Student: The target is the Ig-like V-type domain of human B- and T-lymphocyte attenuator: KESCDVQLYIKRQSEHSILAGDPFELECPVKYCANRPHVTWCKLNGTTCVKLEDRQTSWKEEKNISFFILHFEPVLPNDNGSYRCSANFQSNLIESHSTTLY

The starting binder is this nanobody, numbered sequentially like the target: QVQLVESGGGLVQAGGSLRLSCAASGRISSFKNFGWYRQAPGKQRELVAAIDSDGDTEYGDFVKGRFTISRGNAKNTVYLQMNSLSVEDTAVYYCAASSFDFYYYGGVDEDLYLYWGQGTQVTVSS

Backbone model:
Amino acid sequence: KESCDVQLYIKRQSEHSILAGDPFELECPVKYCANRPHVTWCKLNGTTCVKLEDRQTSWKEEKNISFFILHFEPVLPNDNGSYRCSANFQSNLIESHSTTLY
Amino acid sequence: QVQLVESGGGLVQAGGSLRLSCAASGRISSFKNFGWYRQAPGKQRELVAAIDSDGDTEYGDFVKGRFTISRGNAKNTVYLQMNSLSVEDTAVYYCAASSFDFYYYGGVDEDLYLYWGQGTQVTVSS
Repeated sequence: KESCDVQLYIKRQSEHSILAGDPFELECPVKYCANRPHVTWCKLNGTTCVKLEDRQTSWKEEKNISFFILHFEPVLPNDNGSYRCSANFQSNLIESHSTTLY
Repeated sequence: QVQLVESGGGLVQAGGSLRLSCAASGRISSFKNFGWYRQAPGKQRELVAAIDSDGDTEYGDFVKGRFTISRGNAKNTVYLQMNSLSVEDTAVYYCAASSFDFYYYGGVDEDLYLYWGQGTQVTVSS
């Protein structure tokens, strides 16, 4: 029944404490089936989530879950705010809940 | 390097109570989600209780209000209070944890727990 779907495990209202000058890794936990989906990060600006195409990203693989990582090397003063990850799966956009850096 | 160490298991008479503890340690600043699982000989491992970073809980159907999962004051400790124990509760109990947030909509996905303890034996005698 239940075809395998892509799932993004960012919990509603999750938060991360950050400090300018420090390194930080923001993780999007991704569960997928056969092929790893294309995942992107965006940052909320008002009602629009602006894609972070110029930021350093990477994948970390674990046994049963993969993490799409947005790197802050280092955190800058304006990096506070809310972020969301999204994936394309079967021509549908799947969006996570937002997570807040403060 | 992450380690989970269970404690509090042992032999207890039917109808009795036992409190299991799990201490998580490692280079992770906090553990977000914890679960307790159990496995009796010849049976599949099954969910006993789970708790997320907000304190939301889920229990296996067989628990029927007898067990309570809770977090310690330090976010890296979790407990399982087990009351009204019966012989059918005899099993090895495992602590499991993850370093990321997830939610329990539609049930707990065992695959999301990245770290597992070695287990503690609970034996209930009549």

Tutor: All structures and outcomes here are computed rather than measured, so real binding may differ.

Student: The first mutant is F31L/S99T/Y105E, at binder positions with no steady target contact. Is binding preserved?

Tutor: Preserved and slightly improved in the prediction, so it becomes the incumbent, the design we build on. T99 in CDR3 grazes target F67, while binder L114 stops packing there. L31 and E105 make no steady contact, leaving the gain unexplained.

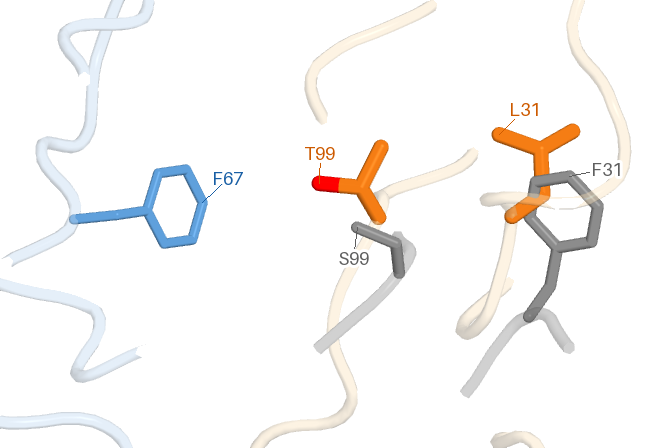
S99T and F31L with target F67; old side chains are gray, new ones orange and target residues blue. The close-ups each come from a single predicted structure, whose polar contacts are dashed; the description keeps to bonds found in a majority of the models.

Student: F102L/Y103W replaces two CDR3 rings resting on target Y9. Is it a better binder than the incumbent?

Tutor: No, it's predicted to be poorer, and it has no reliable pose. Losing the ring at 102 or enlarging the one at 103 may spoil the fit.

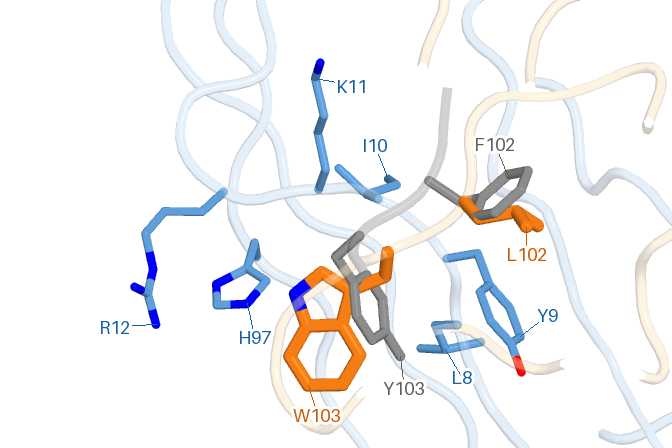
Y103W and F102L with target Y9, K11, R12 and H97.

Student: How does S30T/L31F/E58N/T99S look? Of the old residues, only T99 brushes the target, at F67.

Tutor: Poor; modelled binding deteriorates. S99 grazes target E62, and binder R27 and E105 gain salt bridges to target E62 and R12, so the contacts don't explain the decline.

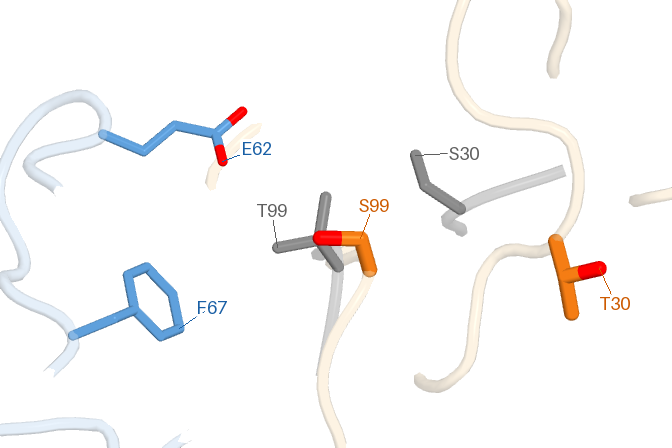
T99S and S30T with target E62 and F67.

Student: D54W/F102Y/Y103W alters a CDR2 salt bridge to target K11 and both rings on target Y9. Is binding preserved?

Tutor: No, it's predicted to fall sharply, with no dependable pose. Removing an acid beside lysine could hurt, as could the added bulk.

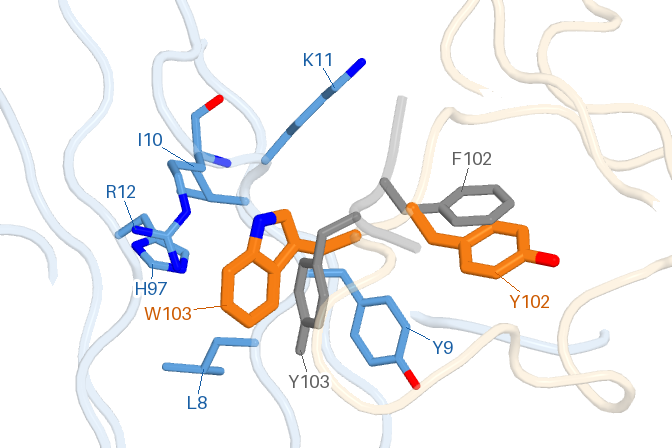
Y103W and F102Y with target Y9, K11, R12 and H97.

Student: Does F102Y alone, changing a ring against target Y9, beat the incumbent?

Tutor: No, they're predicted to be on par, and the incumbent stays. Y102 keeps that packing, and binder Y103 gains hydrogen bonds to target R12. The previous loss therefore probably involves one or both tryptophans.

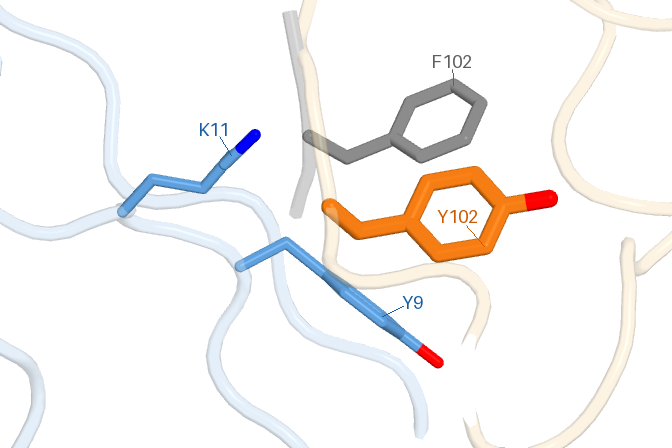
F102Y with target Y9 and K11.

Student: How does Y103I look, removing the other ring from target Y9?

Tutor: Unremarkable, with computed binding about unchanged, so it isn't kept. I103 makes no steady contact, but binder Y104 now lies against target Y9, perhaps compensating.

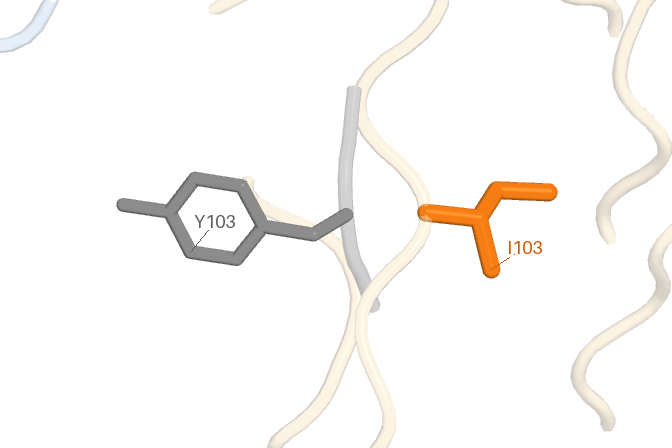
Y103I, with the old binder laid onto the new pose.

Student: L114H changes a CDR3 leucine that lightly touches target E62 and I65. Is binding preserved?

Tutor: No, predicted binding is greatly reduced, and the binder can't be placed confidently. Despite its light contacts, this position may need a nonpolar side chain, possibly to support the loop.

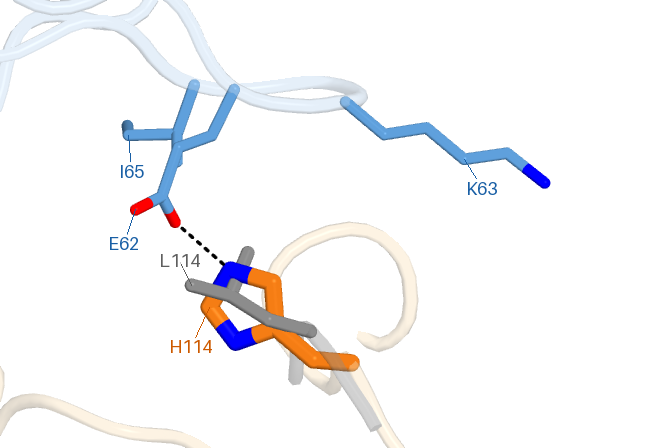
L114H with target E62, K63 and I65.

Student: F102V/Y103I takes both rings off target Y9. Is this the better binder?

Tutor: No, it's expected to be poorer, and its pose is uncertain. Since Y103I alone is tolerated, this version of the loop may need at least one of those rings.

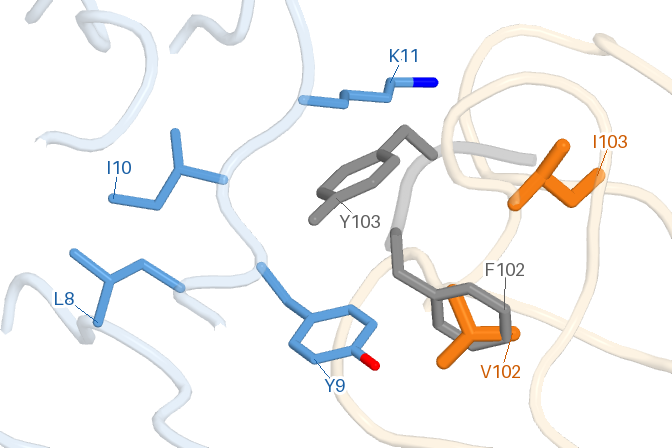
Y103I and F102V with target L8, Y9, I10 and K11.

Student: How does N33T/E58N/Y103I/G107I look? It spans all three CDRs, but only Y103 has a steady contact, with target Y9.

Tutor: Promising: predicted binding improves, and this is the new incumbent. Of the new residues, only I107 reaches the target, grazing Y9. Binder Y104 and L114 settle against target K11 and F67, while binder F102 eases off Y9. CDR3 may be rearranging, but no single substitution can take the credit.

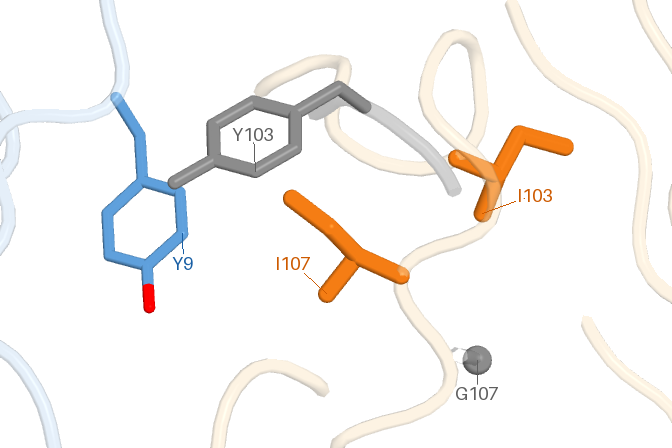
Y103I and G107I with target Y9, the old binder laid onto the new pose.

Student: In S30I/S98A/D101E/Y113F, the only old residue in contact is D101, lightly touching target Y9 and K11. Is binding preserved?

Tutor: No, it's reduced in the model. E101 packs against target K11, but binder D111 loses its salt bridge to target K31, and binder L114 its packing on target E62 and F67. Those losses may outweigh the gains.

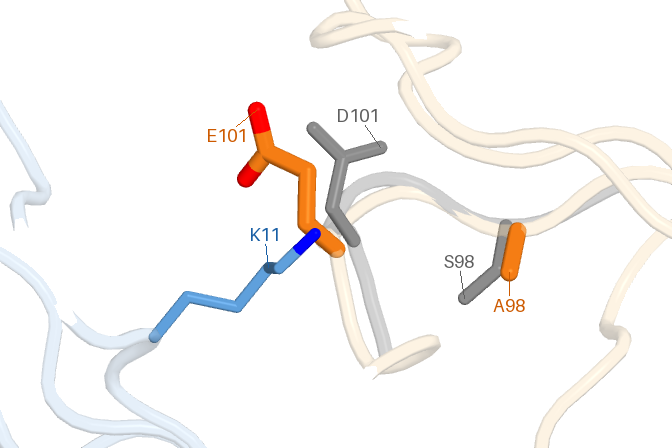
D101E and S98A with target K11.

Student: D101Y/D109F replaces that same aspartate and another in CDR3 that pairs with target K31. Is it better than the incumbent?

Tutor: No, it's predicted to be far poorer, with no trustworthy pose. Swapping acids for bulky rings plausibly suits the target's lysines badly.

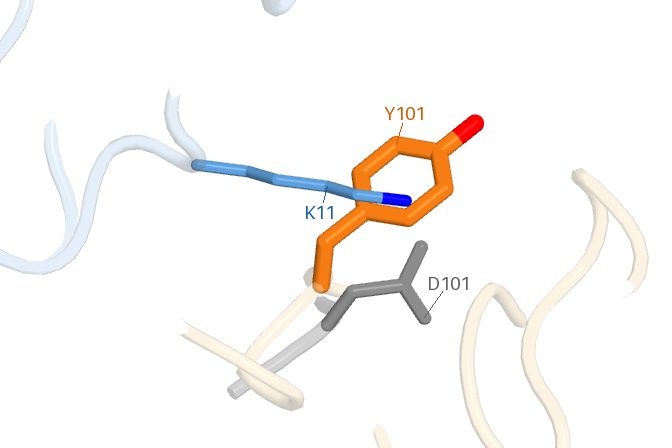
D101Y with target K11.

Student: How does F102V/Y113F look? Binder F102 now only skims target Y9, and Y113 has no steady contact.

Tutor: Promising: modelled binding improves, and it takes over as incumbent. V102 still skims Y9, while binder Y104 gains packing on target Q7 and Y9, and binder D101 on target K11. Unlike before, the ring at 102 seems dispensable, perhaps because it has already loosened its hold. Y113F may also contribute.

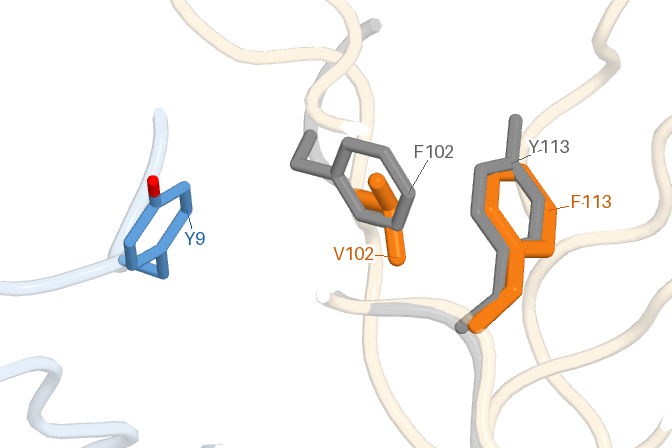
F102V and Y113F with target Y9.

Student: Is binding preserved in S98A/D101S/I103W? Binder S98 has no steady contact, while D101 rests on target K11 and I103 brushes it.

Tutor: No, it's expected to drop steeply, and no pose is convincing. Every mutant so far that replaces D101 or introduces W103 fares worse, so either could be responsible, though neither is changed alone.

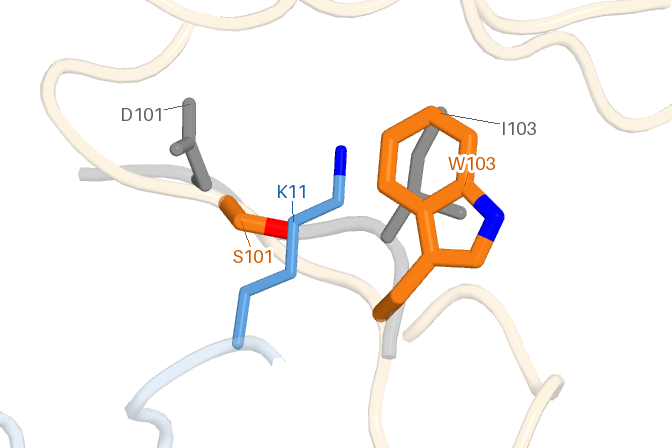
D101S and I103W with target K11.

Student: D56E/D109Q changes acids in CDR2 and CDR3 that form salt bridges to target K11 and K31. Is it the better binder?

Tutor: No, the prediction puts them level, so the incumbent stays. E56 keeps its bridge, Q109 hydrogen-bonds to K31, and binder D111 regains a bridge to that lysine, probably covering for the missing charge.

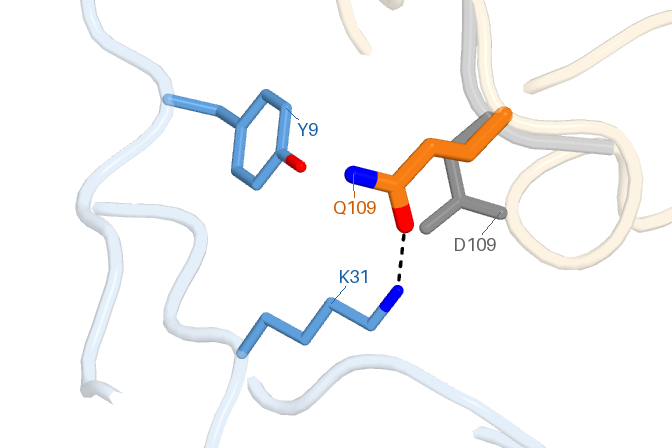
D109Q with target Y9 and K31.

Student: How does I28T/I103L look? I28 in CDR1 has no steady contact, and I103 just reaches target K11.

Tutor: Very poor; computed binding deteriorates greatly. T28 likewise has no steady partner and L103 still grazes K11, so the contacts offer no explanation.

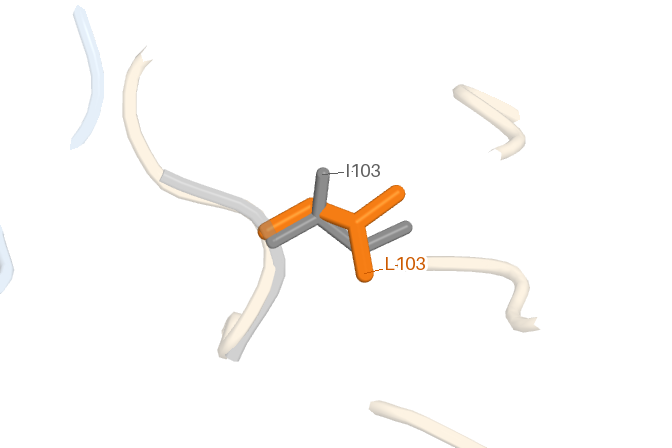
I103L in the binder's CDR3.

Student: S98A alone changes a CDR3 serine with no steady target contact. Is binding preserved?

Tutor: Preserved and improved, as modelled, so it is kept. A98 makes no steady contact either, but neighbouring T99 now hydrogen-bonds to target E62 and packs against it. Alanine may help position the base of the loop, a benefit perhaps masked earlier by accompanying substitutions.

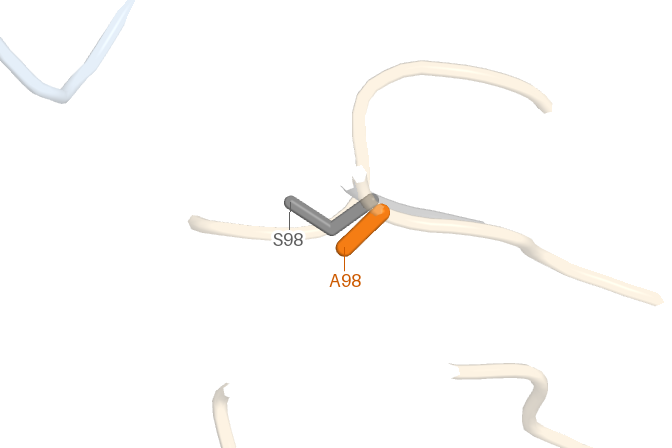
S98A in the binder's CDR3.

Student: Which design is best overall?

Tutor: This last one, which carries F31L/N33T/E58N/S98A/S99T/F102V/Y103I/Y105E/G107I/Y113F. It is predicted to bind far better than the start, with a confidently modelled interface: QVQLVESGGGLVQAGGSLRLSCAASGRISSLKTFGWYRQAPGKQRELVAAIDSDGDTNYGDFVKGRFTISRGNAKNTVYLQMNSLSVEDTAVYYCAAATFDVIYEGIVDEDLFLYWGQGTQVTVSS

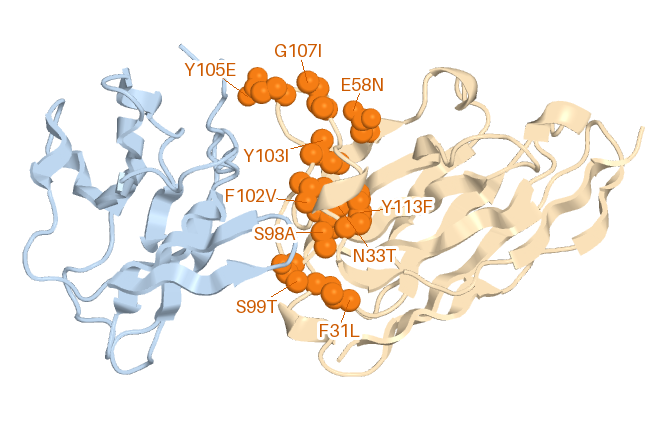
The final complex, with the target pale blue, the binder pale orange and side chains that differ from the start as orange spheres.

Student: What does this target want from a binder?

Tutor: The predictions favor acids facing its basic residues. Binder D52, D54 and D56 form salt bridges to target K11, with D101 packed alongside, while binder E105 pairs with target R12 and D109 with target K31. Glutamate at 56 together with glutamine at 109 is tolerated.

They also favor aromatic and nonpolar side chains around target Y9. Binder F100, never varied, covers target Y9, P29, I65 and F67. Binder Y104 lies against target Q7, Y9 and H97, and binder L112 against target Y9 and I65. At target E62, the favored arrangement is the binder's hydrogen-bonding T99 and nonpolar L114, helped by a small alanine at 98.

They argue against histidine at binder position 114. Less certainly, because these substitutions come in combinations, they disfavor tryptophan at 54 or 103, replacing D101, and I28T/I103L. Smaller branched residues at 102 and 103 depend on context: the same valine and isoleucine that lower predicted binding in an earlier design belong to the best one.